User: Which surface of the DUF6891 domain-containing protein from Pseudomonadota does this 70-residue minibinder cover?

Target: MNEDEQYIADSIHLWVWSGYYTAEEMHEMVDDILEDGCDEAMLKALIEPELQRKREAQHSWAQQTDCDRLDAVFYQLHEEGICALGNAGYTMSDGFTEVAEAIHQAPDGHYHGYCFYHGQDVERSIQEGGLMLAFGALNDDPDIAMSVARRLVQALEAAGFAVQWDGTRKQRIDVAGFHWQRRS

Starting binder: DREERIERLKEQIQQLEQRMKDLLEEIVDVENSDDDDEDDIDEIYDLQNQYELTYHLYAPKLKVYEELLQ

Predicted complex (target, then binder):
Amino acid sequence: MNEDEQYIADSIHLWVWSGYYTAEEMHEMVDDILEDGCDEAMLKALIEPELQRKREAQHSWAQQTDCDRLDAVFYQLHEEGICALGNAGYTMSDGFTEVAEAIHQAPDGHYHGYCFYHGQDVERSIQEGGLMLAFGALNDDPDIAMSVARRLVQALEAAGFAVQWDGTRKQRIDVAGFHWQRRS
Amino acid sequence: DREERIERLKEQIQQLEQRMKDLLEEIVDVENSDDDDEDDIDEIYDLQNQYELTYHLYAPKLKVYEELLQ
Repeated sequence: MNEDEQYIADSIHLWVWSGYYTAEEMHEMVDDILEDGCDEAMLKALIEPELQRKREAQHSWAQQTDCDRLDAVFYQLHEEGICALGNAGYTMSDGFTEVAEAIHQAPDGHYHGYCFYHGQDVERSIQEGGLMLAFGALNDDPDIAMSVARRLVQALEAAGFAVQWDGTRKQRIDVAGFHWQRRS
Repeated sequence: DREERIERLKEQIQQLEQRMKDLLEEIVDVENSDDDDEDDIDEIYDLQNQYELTYHLYAPKLKVYEELLQ
């Protein structure tokens, strides 16, 4: 397996275990990153066996996973005017795009802040555990940004998460020991 | 009404444009300071994030505003 093929195979593993993508979507995602000299048929054949391994592992997961508890926290934050998005694009820039789109679709004044994790955060969570959350205000008011962060920490701790954060708006919030288990 | 909506949007756009300008100036000021420690890297990162969000709030509003003036 060459370097390009290994990258695609590693990506397939992360896509499967993320819980966000169907087999059909992953076939398309392989097409999007396939390079000349890659064995397309071999790479696509990795998808279904890995999905089967994940399905078997899901039987041993707790009834309510960390992903389930985080989703409940995010739902509550939306009702409080904090735009909370999971798997928001792949990068920080993508995450800001998705926040802006959600704000435009909401009634004026509904949101005052945001938080999110993006696709690279999901990948790191699968590989290493923990989960990094971005946060901020929709304007340039640092007091609002800090209020959002404090509310996010409070909600996460109330849901039973351990949180590490340096107390400044310059660092993201780490949900320490987060165990990525998202059912497909 | 339509004229009131256009005026509110113009004001929002102007505020966002001023925020982007101020953020870029602050980034330059931090980059040019004689304070060359790790705190500058974190401050620039935060300012860049604020700029990025501000731009994404701005660009769709500008597009809508321009369409309304046609």

Reply: It covers a helical face running from M92 to H104, the strand residue Y114, and loops around L138 and R169. Residues numbered above 70 belong to the target, and the rest to the binder, whose second helix makes most of the contacts. All structures and binding changes here come from a model that scores predicted interfaces, not from measurement. Each variant is compared with the parent sequence, the best design so far.

User: What do R19V, D42L, E43R and L57I do? R19, on the first helix, hydrogen-bonds to the L138 backbone, D42 and E43 meet K170, and L57 rests against A100 and I103.

Reply: The variant ranks worse, and the model cannot place it reliably. Valine cannot make the arginine's hydrogen bond, and R43 may repel K170, but no swap is isolated.

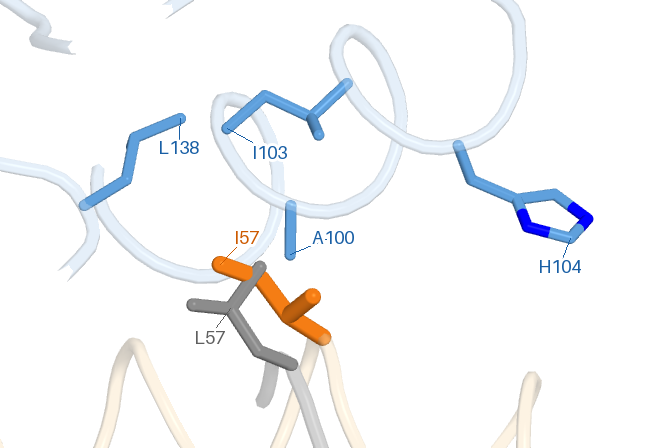
L57I near target A100, I103 and H104, with the old side chain gray, the new one orange and target residues blue. Dashes in these pictures mark polar contacts in a single prediction; the text follows the consensus of the predictions, so the two can differ.

User: And R19Q, Q50F, E52Q and L53P? Q50 grazes D140 and R169, E52 hydrogen-bonds to S93, and L53 lies against F96, Y114 and L138.

Reply: This comes out far behind in the prediction, with no dependable binding mode. Proline is a natural suspect, since it tends to break helices.

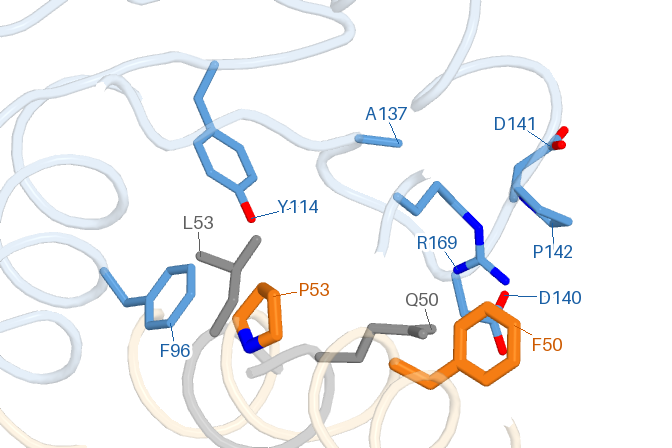
L53P and Q50F near target F96, Y114, D140 and R169.

User: D46 forms a salt bridge with R169. What if D46E joins D42N, L53V and L57W?

Reply: The variant underperforms badly in silico, and its position is uncertain. Shrinking one leucine while enlarging the other may spoil the hydrophobic fit.

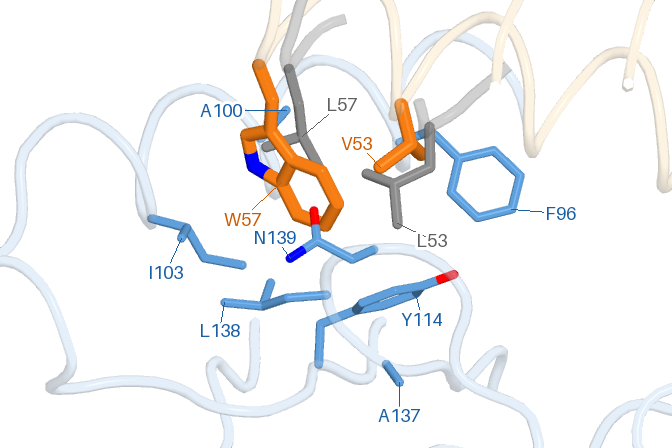
L53V and L57W near target F96, A100, I103 and Y114.

User: N49 leans on F96. How does N49D fare with L57V, beside A100 and I103?

Reply: The pair ranks far worse and yields no trustworthy complex. Aspartate puts a charge by an aromatic ring, while valine is shorter and less suited to helices than leucine. Either could be responsible.

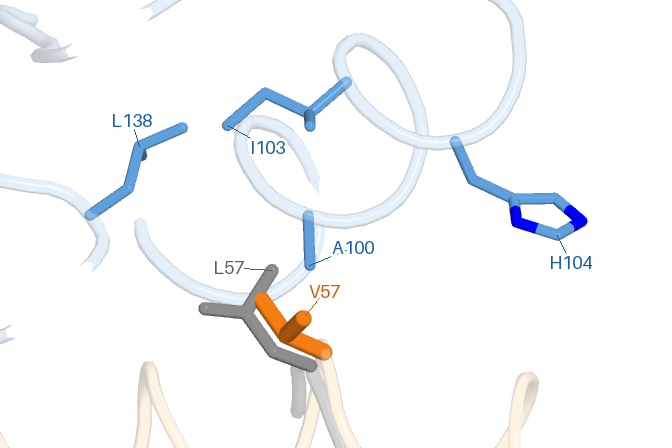
L57V near target A100, I103 and H104.

User: What about Y45V with L57W? Y45 only brushes M92.

Reply: That is far inferior by the score, with no settled placement. Tryptophan may be too bulky against A100 and I103, though losing the tyrosine ring could also matter.

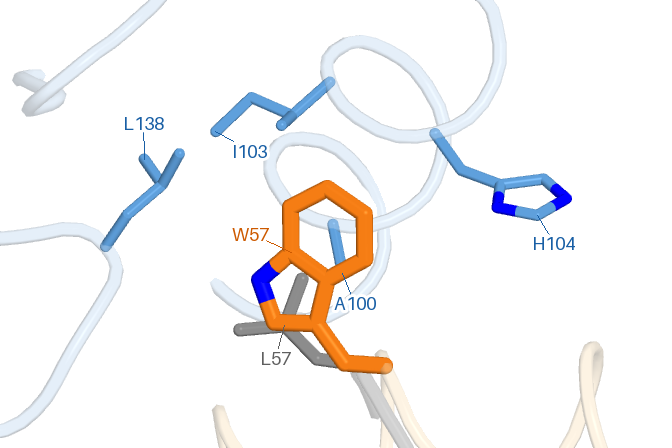
L57W near target A100, I103 and L138.

User: P60 touches H104. What does P60L do alone?

Reply: It ranks about level, so the parent sequence stays. L60 reaches A100 and E101 as well as H104, V64 meets H104, and E43 gains a salt bridge with K170. The contacts don't explain why this brings no gain.

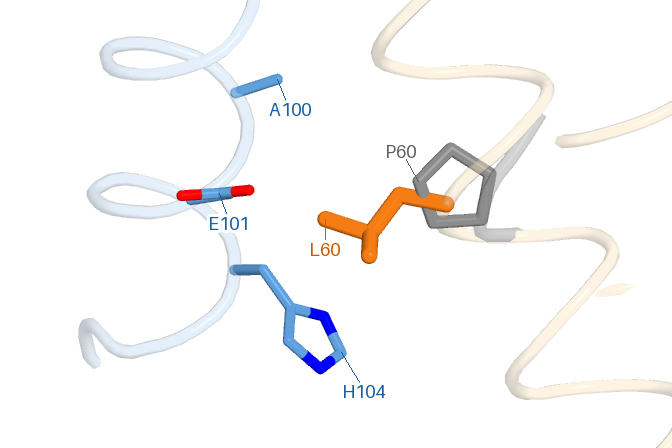
P60L near target A100, E101 and H104.

User: H56 sits against F96 and hydrogen-bonds to T97. What happens with H56K, R19L, D42G and Q50G?

Reply: The prediction puts this far behind and cannot dock it convincingly. R19's hydrogen bond is forfeited and two glycines may loosen the helix, but the result says little about any single swap.

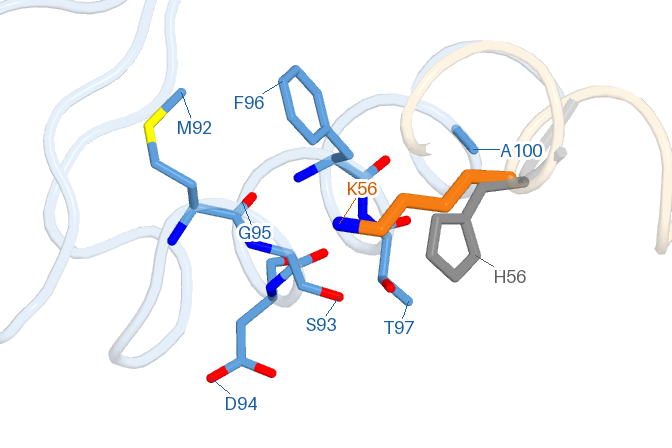
H56K overlaid on the parent's pose, near target S93, F96 and T97.

User: How about D46E, N49G, Q50F and L57M, at positions facing R169, F96, D140 and I103?

Reply: Together they rank far worse, leaving the pose unresolved. Even the conservative D46E and L57M alter reach and shape, and glycine leaves no side chain to cover F96, so several causes are plausible.

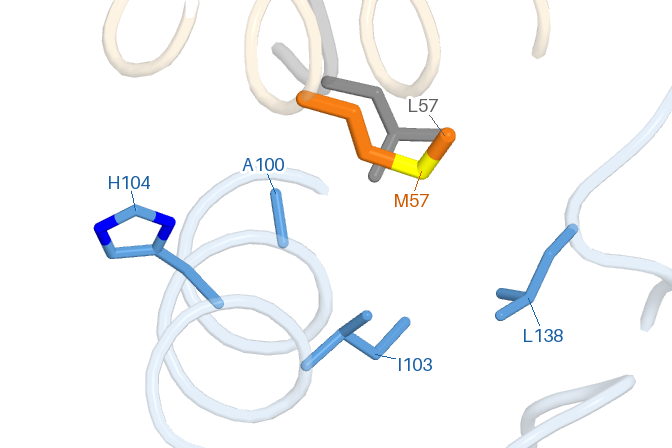
L57M near target A100, I103 and H104.

User: And E43L with E52Q? E43 contacts K170, and E52 contacts S93 and F96.

Reply: This variant underperforms in silico, without a reliable pose. Both swaps remove a negative charge, which may matter near K170 or S93.

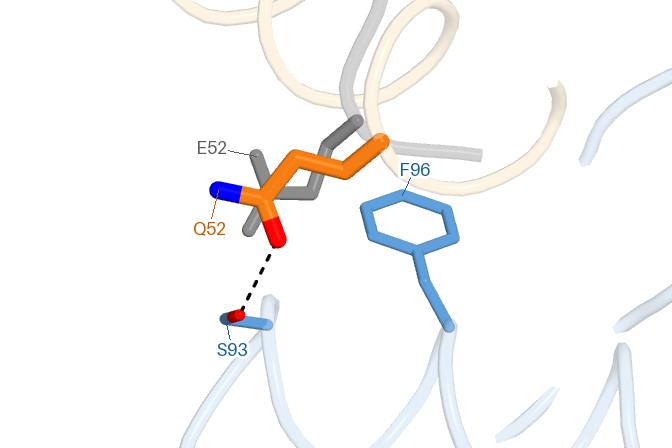
E52Q near target S93 and F96.

User: What comes of D46Y, N49G, E52K and L53E? The old residues meet R169, S93 and the F96 patch.

Reply: It is far inferior by the score, and no clear interface emerges. Tyrosine cannot form the salt bridge, and glutamate at 53 would bring charge into a hydrophobic spot, both likely costs.

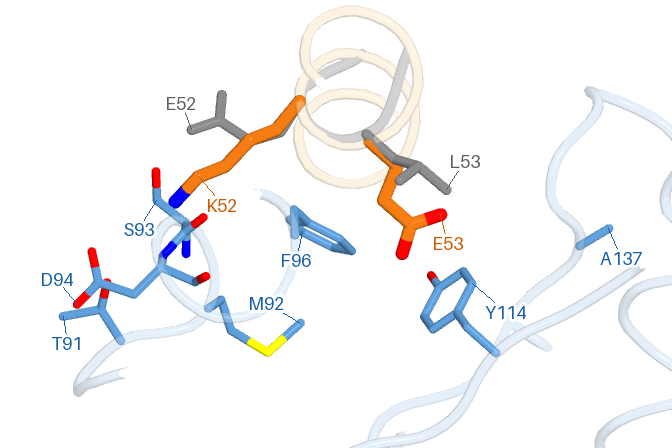
L53E and E52K overlaid on the parent's pose, near target S93, F96 and Y114.

User: D42 lies against K170 and hydrogen-bonds to Q171. What does D42G do alone?

Reply: It ranks far better and becomes the parent sequence. G42 hardly meets K170, but D39 now forms a salt bridge with that lysine, and Y45 settles against M92 and K170. Removing the aspartate probably lets its neighbors fit the loop more closely. The earlier variant containing D42G therefore seems to suffer from its other swaps.

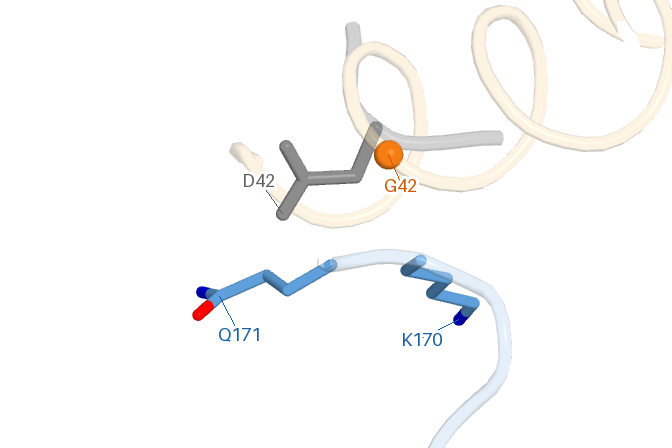
D42G near target K170 and Q171.

User: What about Y45W and H56K? Y45 now contacts M92 and K170, and H56 contacts F96 and T97.

Reply: The pair comes out ahead in the prediction, and both are carried forward. W45 extends the contact to Q171 and R172. K56 keeps the histidine's partners and adds hydrogen bonds to S93, including its backbone. A broader ring and a longer hydrogen-bond donor both seem to suit, though their contributions cannot be separated.

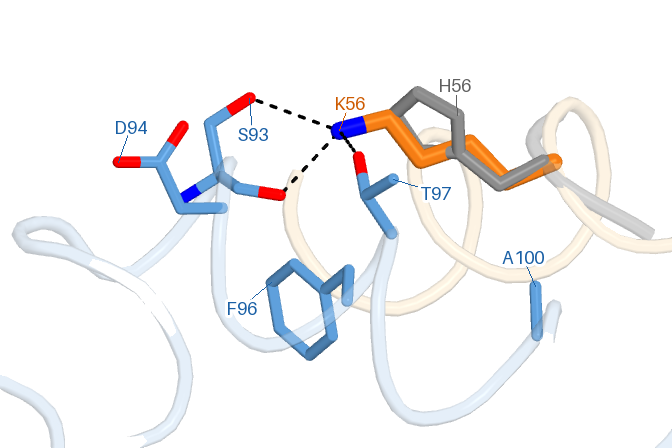
H56K near target S93, F96 and T97.

User: Q12, on the first helix, skims D108, and Q50 now hydrogen-bonds to R169. How do Q12M and Q50H fare?

Reply: They rank worse. M12 has no lasting target contact, and H50 merely grazes D140. Losing the bond to R169 is a plausible reason.

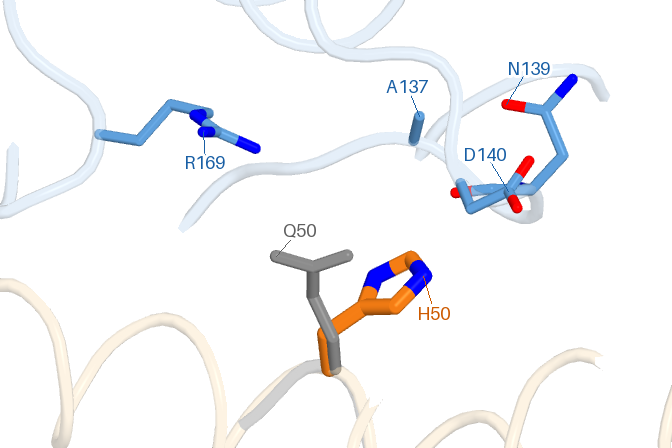
Q50H near target D140 and R169.

User: And D39Q with W45Q? D39 pairs with K170, while W45 covers M92 and K170 through R172.

Reply: The variant falls behind in the prediction. Neither glutamine keeps a steady hold on the target, suggesting that the charge, the ring or both help secure this loop.

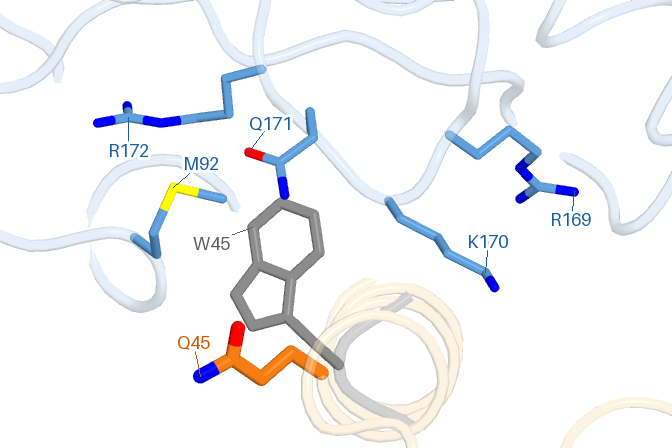
W45Q near target M92, K170, Q171 and R172.

User: What of E43M, N49H, E52D and L57Y? The old residues brush K170 and contact F96, S93 and I103.

Reply: This underperforms heavily in silico, with its placement in doubt. Rings at 49 and 57 might crowd the target helix, but the cause is not isolated.

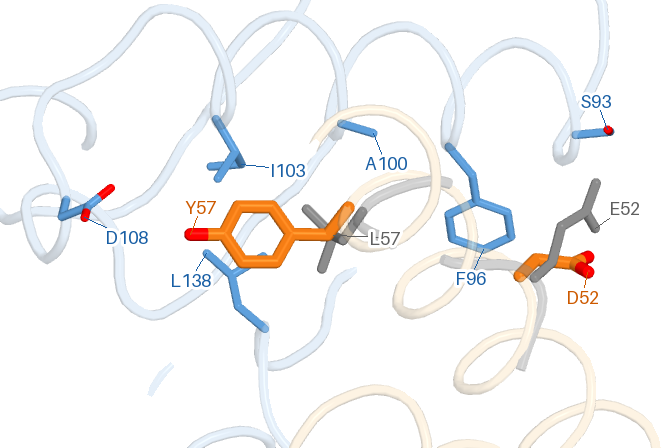
E52D and L57Y overlaid on the parent's pose, near target S93, F96, A100 and I103.

User: R19 hydrogen-bonds to the L138 backbone, and E52 to S93. What do R19Y and E52W do?

Reply: They rank far worse, and the model finds no convincing arrangement. Bulky aromatics probably cannot reproduce those polar contacts.

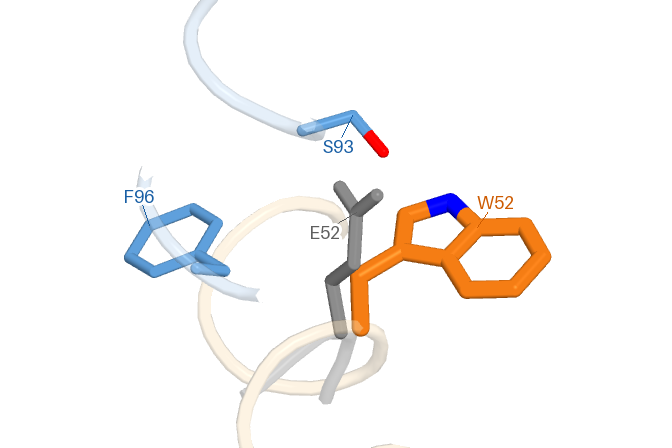
E52W near target S93 and F96.

User: How about L53Q and K56L? L53 now meets F96, V99 and Y114, and K56 bonds to S93 and T97.

Reply: The result is far inferior by the score, with no firm pose. A polar group enters the hydrophobic patch while a hydrogen-bond donor disappears, and either may hurt.

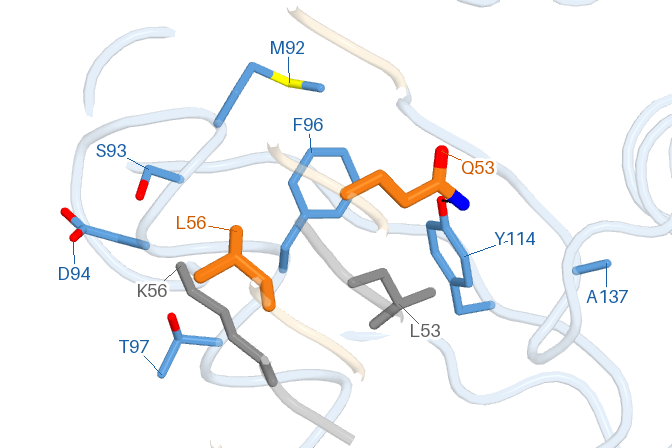
K56L and L53Q near target S93, F96, T97 and Y114.

User: And D22S, E52D, Y58W and P60L? D22 and Y58 have no stable target contact, E52 meets S93 and F96, and P60 meets H104.

Reply: This variant outperforms the parent sequence in silico and replaces it. D52 keeps the glutamate's contacts, L60 spans A100, E101 and H104, and S22 and W58 still make no steady contact. P60L alone is neutral in the starting design, so the gain may depend on the other swaps or the newer background. The contacts don't settle it.

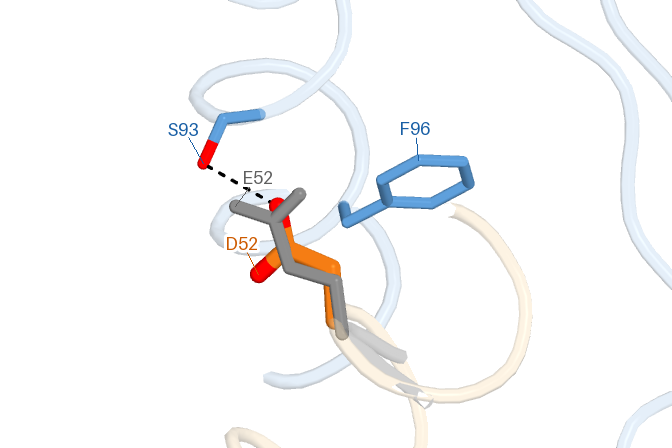
E52D near target S93 and F96.

User: Which design is best overall, and what does this target want?

Reply: That latest variant, carrying D22S, D42G, Y45W, E52D, H56K, Y58W and P60L, ranks far better than the start and has a confidently predicted interface.

Final binder: DREERIERLKEQIQQLEQRMKSLLEEIVDVENSDDDDEDDIGEIWDLQNQYDLTYKLWALKLKVYEELLQ

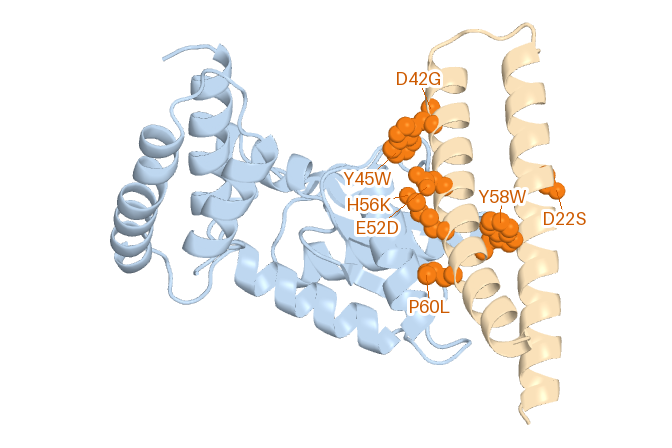
The final complex, with the target pale blue, the binder pale orange and side chains that differ from the start as orange spheres.

The predictions favor leucines at binder positions 53 and 57 against the target's F96, V99, A100, I103 and Y114, with N49 beside F96. Around that core, they favor an acid at 52 and lysine at 56 for S93 and T97, and R19 for the backbone of L138 and N139. Leucine at 60 fits near H104, without a clear benefit of its own.

At the target's basic loop, they favor D39 and D46 for K170 and R169, Q50 nearby, a large aromatic at 45, and glycine at 42, the only swap shown to help alone.

They disfavor variants that replace either core leucine, remove R19 or strip the ring from 45. Those swaps always come with others, so the warnings are firmer for the combinations than for any one position.